A binder for this site on the GxxExxY protein from the Patescibacteria group faces a mixed chemical problem. Helices and a strand place hydrophobic side chains, which are favorably buried, beside lysines and arginines, which are costly to strip of water.

The target sequence is: MENGKVVYKELSYEIMGAIFEVFKELGYGFKERYYEDAIAKEFSNRGIKFKRQISCKLMYKGEAIGSYRFDFLVEDKIIIELKKGDYFSRNNITQALQYLKTANLRLAILVNITSNGVKFKRILNIA

The starting binder, a nanobody, is: QVQLVESGGGSVQAGGSLRLSCAASGTTDDIYTMGWFRQAPGKEREGVAALLIFLGITYYADSVKGRFTVSLDNAKNTVYLQMNSLKPEDTALYYCAAGSIITDWSSLEKSMEYWGQGTQVTVSA

Structure prediction before any mutation:
Amino acid sequence: MENGKVVYKELSYEIMGAIFEVFKELGYGFKERYYEDAIAKEFSNRGIKFKRQISCKLMYKGEAIGSYRFDFLVEDKIIIELKKGDYFSRNNITQALQYLKTANLRLAILVNITSNGVKFKRILNIA
Amino acid sequence: QVQLVESGGGSVQAGGSLRLSCAASGTTDDIYTMGWFRQAPGKEREGVAALLIFLGITYYADSVKGRFTVSLDNAKNTVYLQMNSLKPEDTALYYCAAGSIITDWSSLEKSMEYWGQGTQVTVSA
């Protein structure tokens, strides 16, 4: 991050640290739901405020035309979407950005639990 | 698209010191791990040192603990390897590597997504 501030730098690092702790304890091979539940527990243990399984409607000219759901909203600021796998698809990235715009939020962190470790991707909604 | 450029390699007598640099450029926003690996002729590549940028955690191979120090200049996106008390067995091609995957030491090499070209370190007896 040579020339700019990291959006929500401290909170991002707290989230990443919590998720890595869960990975260190569980390792690879569990169902995605177990990682989600363990992450929620770790957030609680660290005093990180969050909401789970948040749905938001996609609005077009005042009418709902769809909805989005994500795993966590942390401190009402950062969306977390957890996927078990090896990479983030173009669809994953596009959907996260669309949600950020719809919800007027600045940052999503996509998380892959992989056999080699925890992969993170920051998606920014640039105003 | 991250590019890594190593520098600082060379020849030195045993007991001497060298400082390697690795400058990262491109889209570095999701680089959370950087490290150094080395490969001597006829041997498998091995991890030397690494750091987890967001946690400030460092890893070292047992063979280099107390002699090598890895550090980061965040403003320059540059990782350094200070190598002191060099031995002939430190002779190798040294590679910088970086990635977005946070993991333990044993999985570190497999997790690295970007690699430099390598810089030669030669330590004479």
């Amino acid at each position: 991050m040579e020339n700019g501030k990291v959006v929500y730098k401290e909170l991002s690092y707290e989230i990443m640290g919590a998720i890595f702790e869960v990975f260190k304890e569980l390792g690879y091979g569990f169902k995605e739901r177990y990682y989600e539940d363990a992450i929620a527990k770790e957030f609680s243990n660290r005093g990180i405020k969050f909401k789970r399984q948040i749905s938001c409607k996609l609005m077009y000219k005042g009418e709902a035309i769809g909805s989005y759901r994500f795993d966590f909203l942390v401190e009402d600021k950062i969306i977390i979407e957890l996927k078990k796998g090896d990479y983030f698809s173009r669809n994953n990235i596009t959907q996260a950005l669309q949600y950020l715009k719809t919800a007027n939020l600045r940052l999503a962190i996509l998380v892959n639990i992989t056999s080699n470790g925890v992969k993170f991707k920051r998606i920014l909604n640039i105003a | 698209q991250v590019q890594l450029v190593e520098s600082g390699g060379g020849s030195v007598q045993a007991g001497g010191s060298l400082r390697l640099s690795c400058a990262a450029s491109g889209t570095t926003d999701d680089i959370y791990t950087m490290g150094w690996f080395r490969q001597a002729p006829g041997k498998e590549r091995e991890g030397v040192a690494a750091l987890l940028i967001f946690l400030g955690i460092t890893y070292y191979a047992d063979s280099v603990k107390g002699r090598f120090t890895v550090s980061l200049d965040n403003a320059k996106n540059t990782v350094y390897l200070q190598m002191n008390s060099l031995k002939p067995e430190d002779t190798a091609l040294y590679y910088c590597a970086a990635g977005s995957i946070i993991t333990d030491w044993s999985s570190l090499e497999k997790s690295m997504e970007y690699w430099g070209q390598g810089t030669q370190v030669t330590v004479s007896a």

Structures and outcomes alike are computed, with nothing measured in a laboratory. Numbering runs sequentially along each chain, without an antibody scheme. Each round applies swaps to the best binder so far, the baseline.

Round 1 tests Y32W+S100W. In CDR1, Tyr32 rests against target Met16 and Phe120, while Ser100 in CDR3 shares a backbone hydrogen bond with Phe120. With these swaps, predicted affinity falls sharply. No reliable pose emerges; two indoles may be too bulky, though neither is tested alone.

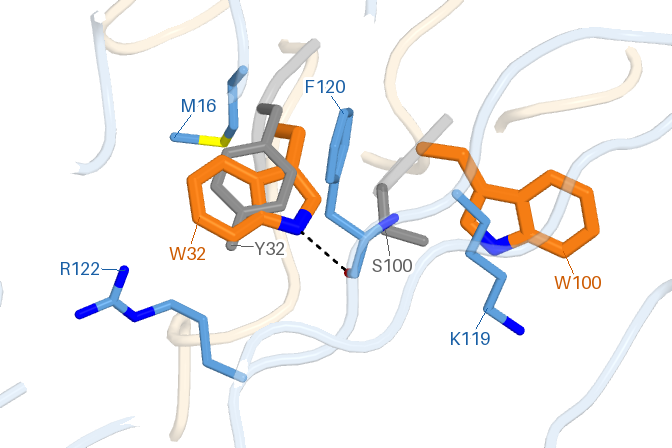
Y32W+S100W is shown with old side chains gray, new ones orange, and target Met16, Lys119, Phe120 and Arg122 blue. Dashes in these pictures mark polar contacts in a single prediction; the text counts only contacts that most of the models share.

Round 2 tests D30K+S107D+S111Y. Asp30 in CDR1 lies against target Lys121, forms a salt bridge with it and hydrogen-bonds to the Arg122 backbone. In CDR3, Ser107 meets target Asn116, which Ser111 grazes. The variant is predicted to bind far less strongly than the baseline. Its placement is uncertain, and charge reversal beside Lys121 is one plausible cause.

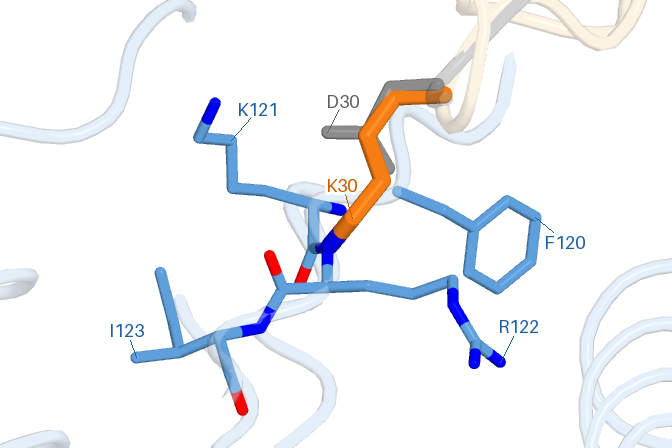
D30K is overlaid on the earlier pose near target Lys121 and Arg122.

Round 3, D30L, changes only that aspartate partner of target Lys121. The modelled complex seems much more loosely bound, with no dependable pose. Leucine is similar in size but nonpolar, which suggests that the carboxylate's interactions matter.

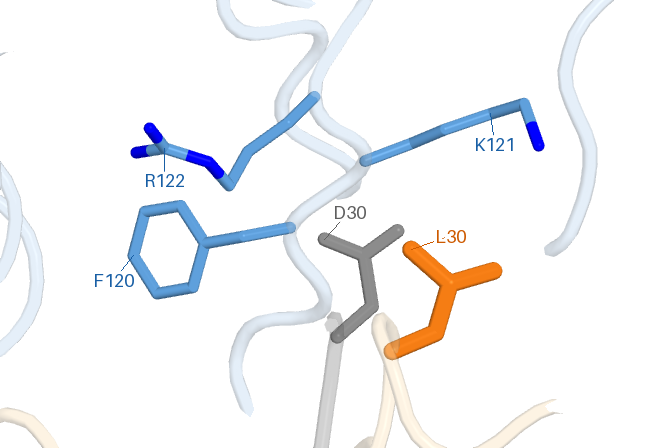
D30L appears with target Phe120, Lys121 and Arg122.

Round 4, L55K, replaces a CDR2 leucine that brushes target Gly17 and Phe20. The binder's predicted hold is stronger, and this variant becomes the baseline. Binder Phe54 gains contact with Gly17, but Lys55 sits near the similarly charged target Arg46, so the contacts do not readily explain the gain.

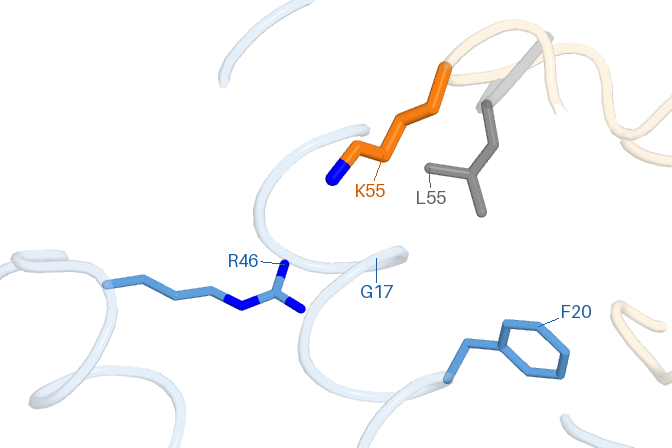
L55K appears with target Gly17, Phe20 and Arg46.

Round 5 tests Y32R+T103I+K110I. Tyr32 covers target Met16 and Phe120; in CDR3, Thr103 hydrogen-bonds to the backbone of target Asn116, which Lys110 skims. Much predicted affinity is lost, and the pose is unresolved. Charge on a hydrophobic patch or removal of the threonine hydroxyl could be responsible.

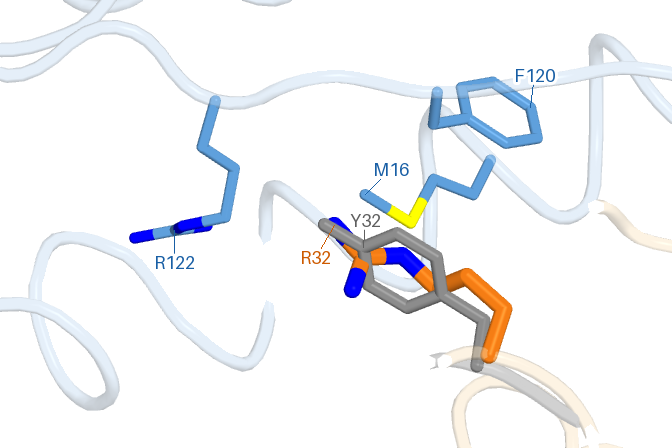
Y32R is overlaid on the earlier pose near target Met16, Phe120 and Arg122.

Round 6, F54P, replaces a CDR2 ring lying on target Tyr13, Met16 and Gly17. Predicted affinity stays about where it was, and the baseline keeps Phe54. Proline still reaches Tyr13 and Met16, so a smaller nonpolar ring apparently suffices.

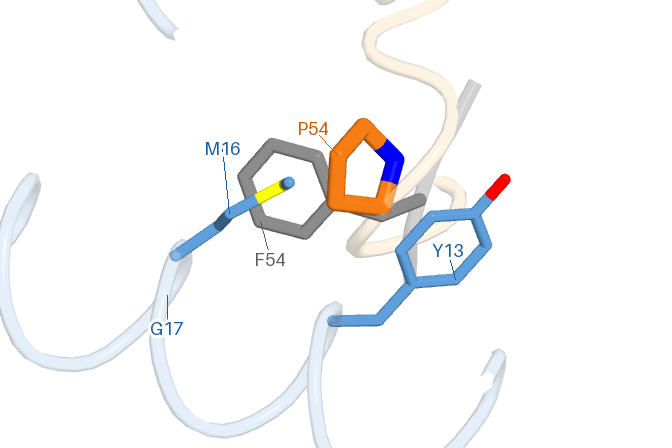
F54P appears with target Tyr13, Met16 and Gly17.

Round 7, Y32E, changes the tyrosine over target Met16 and Phe120. The variant is expected to bind less strongly than the baseline. Glu32 forms a salt bridge with target Arg122, while binder Ser100 gains contact with target Lys119 but loses its backbone bond to Phe120. The ion pair seems insufficient to repay the lost packing and hydrogen bond.

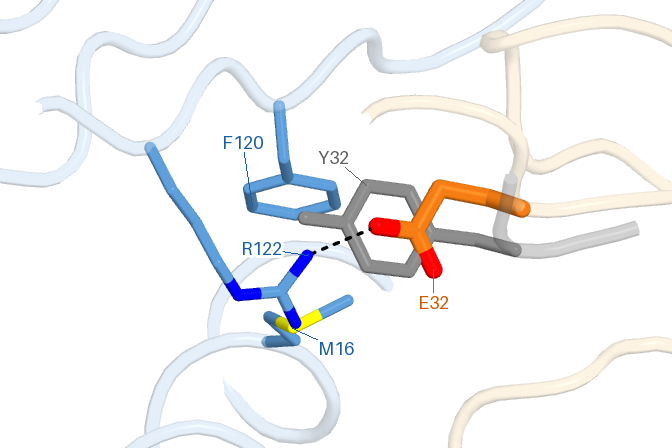
Y32E appears with target Met16, Phe120 and Arg122.

Round 8, D30E, lengthens the acid that engages target Lys121 and the Arg122 backbone. The modelled complex seems more loosely bound. Glu30 still contacts both, but its salt bridge disappears, as do the bonds from binder Ser100 and Glu113 to target Phe120 and Lys119, respectively. Reach appears to matter alongside charge.

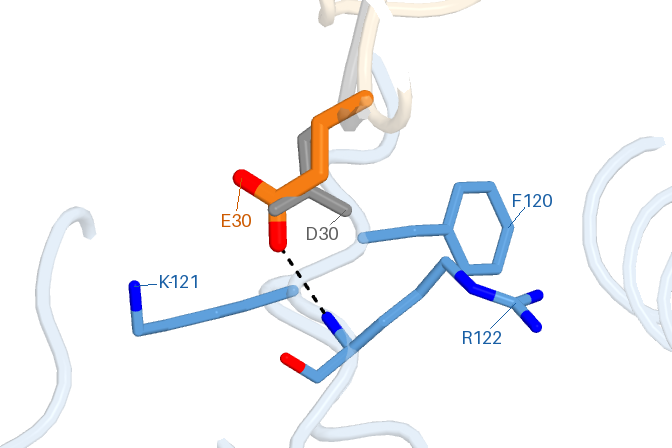
D30E appears with target Phe120, Lys121 and Arg122.

Round 9 tests Y59R+D104A. Tyr59 in CDR2 and Asp104 in CDR3 each graze target Phe20. The binder's predicted hold is far weaker, and it cannot be placed reliably. Such marginal contacts do not explain so large a loss.

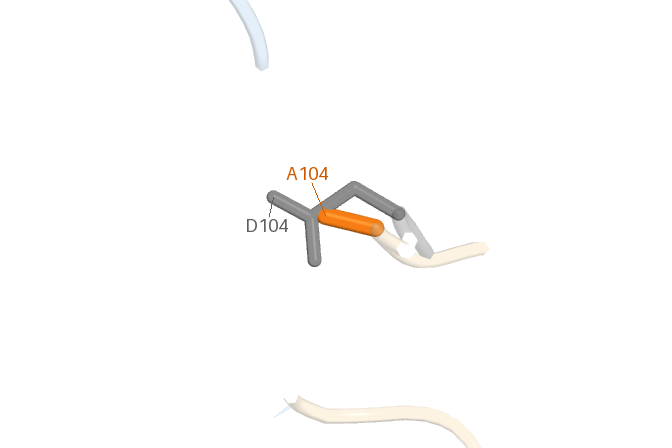
D104A is shown with no target residue near enough to draw.

Round 10, S100N+T103L, changes the CDR3 residues that hydrogen-bond to the target backbone at Phe120 and Asn116. A great deal of predicted affinity is lost, leaving no trustworthy pose. Leucine cannot replace a hydroxyl's bond, and asparagine may fit poorly against the strand.

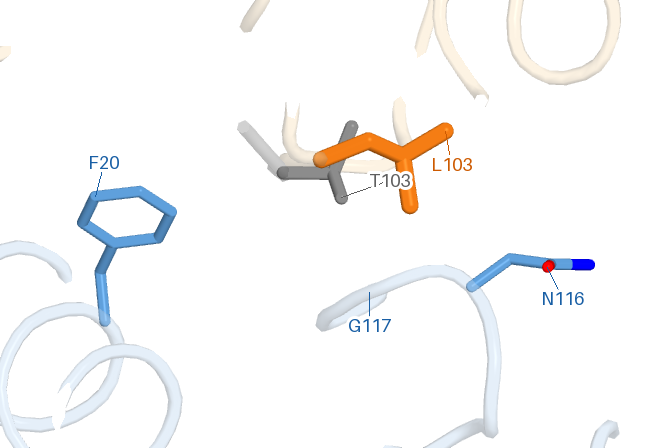
T103L appears with target Phe20, Asn116 and Gly117.

Round 11 tests F54P+G99S+I102V. Phe54 covers target Tyr13, Met16 and Gly17. In CDR3, Gly99 has no persistent partner, while Ile102 lies against target Phe20 and Phe120 and pairs with the Val118 backbone. Predicted affinity rises, and all three swaps enter the baseline. The pose shifts: Val102 keeps the isoleucine's contacts, Pro54 retains Tyr13, and Ser99 remains unengaged. Because F54P alone is about neutral, the gain probably involves a CDR3 swap, perhaps by reseating the loop.

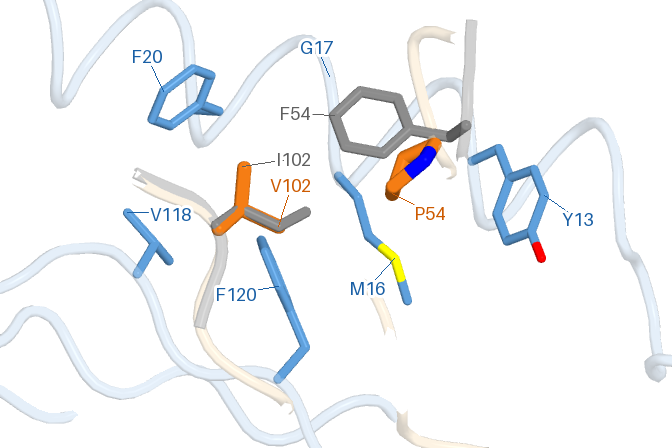
F54P+I102V appears with target Tyr13, Phe20, Val118 and Phe120.

Round 12 tests P54S+S100G+S107M, at residues contacting target Tyr13, the Phe120 backbone and Asn116, respectively. The variant is predicted to bind much less strongly than the baseline. In a shifted pose, Ser54 has no lasting contact, the Gly100 backbone bonds to target Arg90, and Met107 meets target Arg122. Lost helix packing and strand pairing may both contribute.

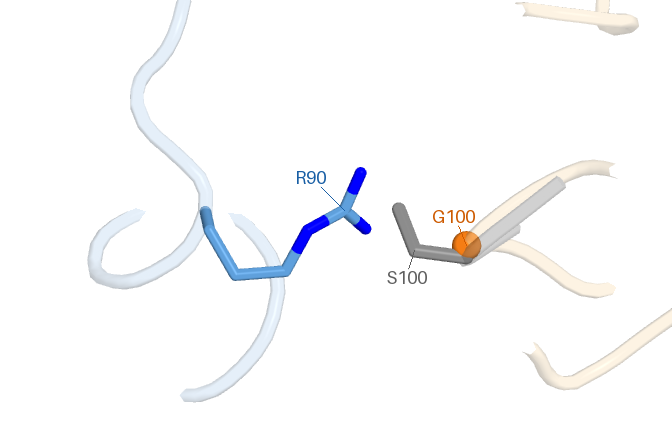
S100G appears with target Arg90, the old binder overlaid on the new pose.

Round 13 tests D29Y+Y32K+S111Y. Asp29 in CDR1 and Ser111 lightly touch target Arg122 and Asn116, respectively, while Tyr32 now rests on target Met16, Phe120 and Arg122. The modelled complex seems far more loosely bound, with no settled arrangement. Lysine plausibly suits neither the hydrophobic patch nor the arginine, although its effect is not isolated.

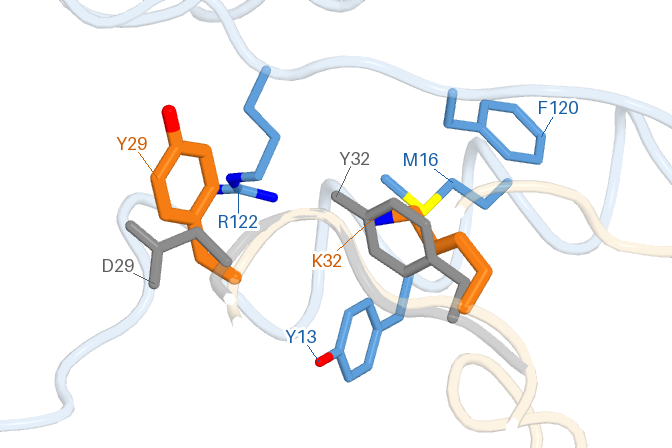
D29Y+Y32K is overlaid on the earlier pose near target Met16, Phe120 and Arg122.

Round 14 tests Y32F+L52V+D104A. Tyr32 occupies that same patch, while Leu52 in CDR2 and Asp104 skim target Phe20. The binder's predicted hold is weaker. Phe32 preserves the tyrosine's contacts and Ala104 still grazes Phe20, but Val52 loses touch with it. Poorer coverage of that ring is a possible cause.

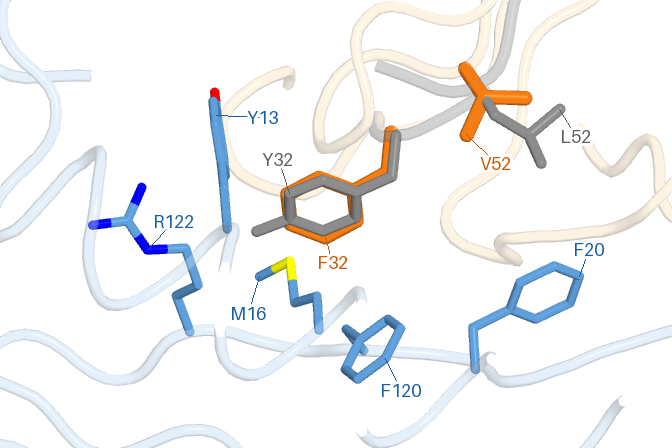
Y32F+L52V appears with target Met16, Phe20, Phe120 and Arg122.

Round 15 tests I101L+T103R+D104Y, all in CDR3. Ile101 lies on target Gly117 and Lys119, Thr103 bonds to the target Asn116 backbone, and Asp104 brushes target Phe20. Predicted affinity is lost by a wide margin, and no credible pose remains. Crowding or the missing threonine hydroxyl could account for this.

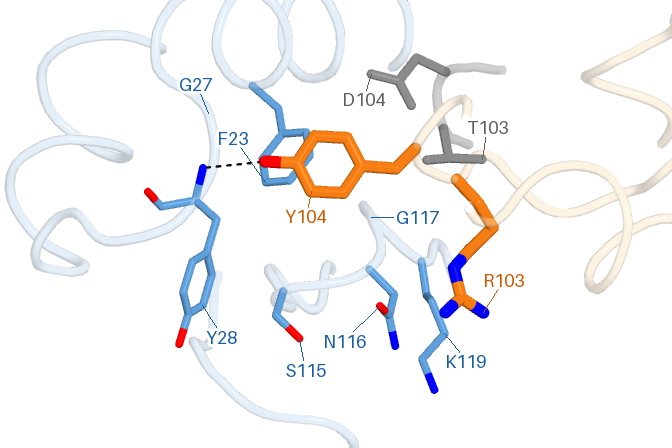
T103R+D104Y appears with target Phe23, Tyr28, Asn116 and Lys119.

Round 16, V102R, replaces the valine that touches target Phe20 and Phe120 and pairs with Val118. Predicted affinity falls steeply. The binder adopts a different pose, with Arg102 bonded backbone to backbone with target Leu124. The aromatic patch probably cannot accommodate a long, charged side chain.

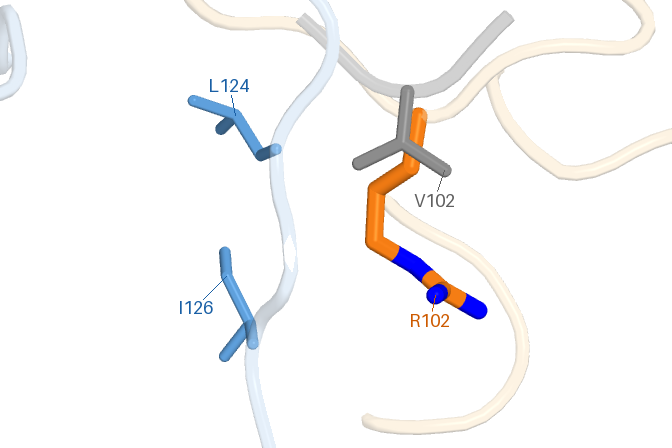
V102R appears with target Leu124 and Ile126, the old binder overlaid on the new pose.

Round 17 tests Y32F+D104T. Tyr32 contacts target Met16, Phe120 and Arg122, and Asp104 just reaches target Phe20. The variant is predicted to bind more strongly than the baseline and replaces it. Phe32 adds target Tyr13 to its contacts, Thr104 settles against Phe20, and binder Asp30 gains a salt bridge with Arg122. Less polar side chains may suit these aromatic surfaces, but neither swap is isolated, and Y32F also accompanies the loss in round 14.

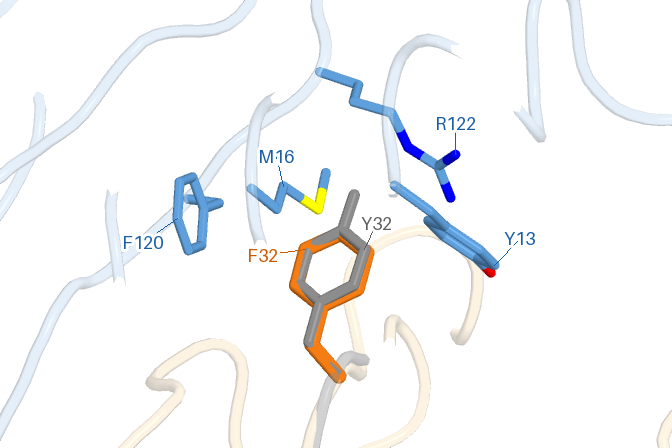
Y32F appears with target Tyr13, Met16, Phe120 and Arg122.

The best design overall thus carries Y32F+F54P+L55K+G99S+I102V+D104T. Its interface is modelled with confidence, and it is predicted to bind far more strongly than the starting nanobody.

Its sequence is: QVQLVESGGGSVQAGGSLRLSCAASGTTDDIFTMGWFRQAPGKEREGVAALLIPKGITYYADSVKGRFTVSLDNAKNTVYLQMNSLKPEDTALYYCAASSIVTTWSSLEKSMEYWGQGTQVTVSA

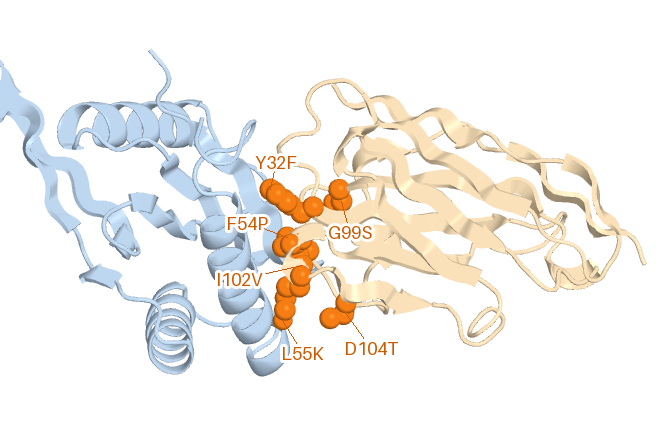
The final complex shows the target pale blue, the binder pale orange, and side chains differing from the start as orange spheres.

The predictions favor a binder that pairs with the target's strand while covering the adjacent hydrophobic surface. Binder Ser100 and Val102 supply backbone bonds to target Phe120 and Val118, Ile101 lies along the strand, and Thr103 bonds to the backbone of target Asn116. The favored covering uses an aromatic ring at binder position 32, valine or isoleucine at 102, and proline or phenylalanine at 54, with Leu52 and Thr104 against target Phe20. Acids meet the basic residues: a short aspartate at binder position 30 pairs with target Lys121 and Arg122, and binder Glu113 with target Lys119.

The predictions disfavor charge at binder position 32, arginine at 102, and lengthening or removing the acid at 30. Replacing binder Ser100 or Thr103 also looks risky, although that evidence comes only from combined swaps.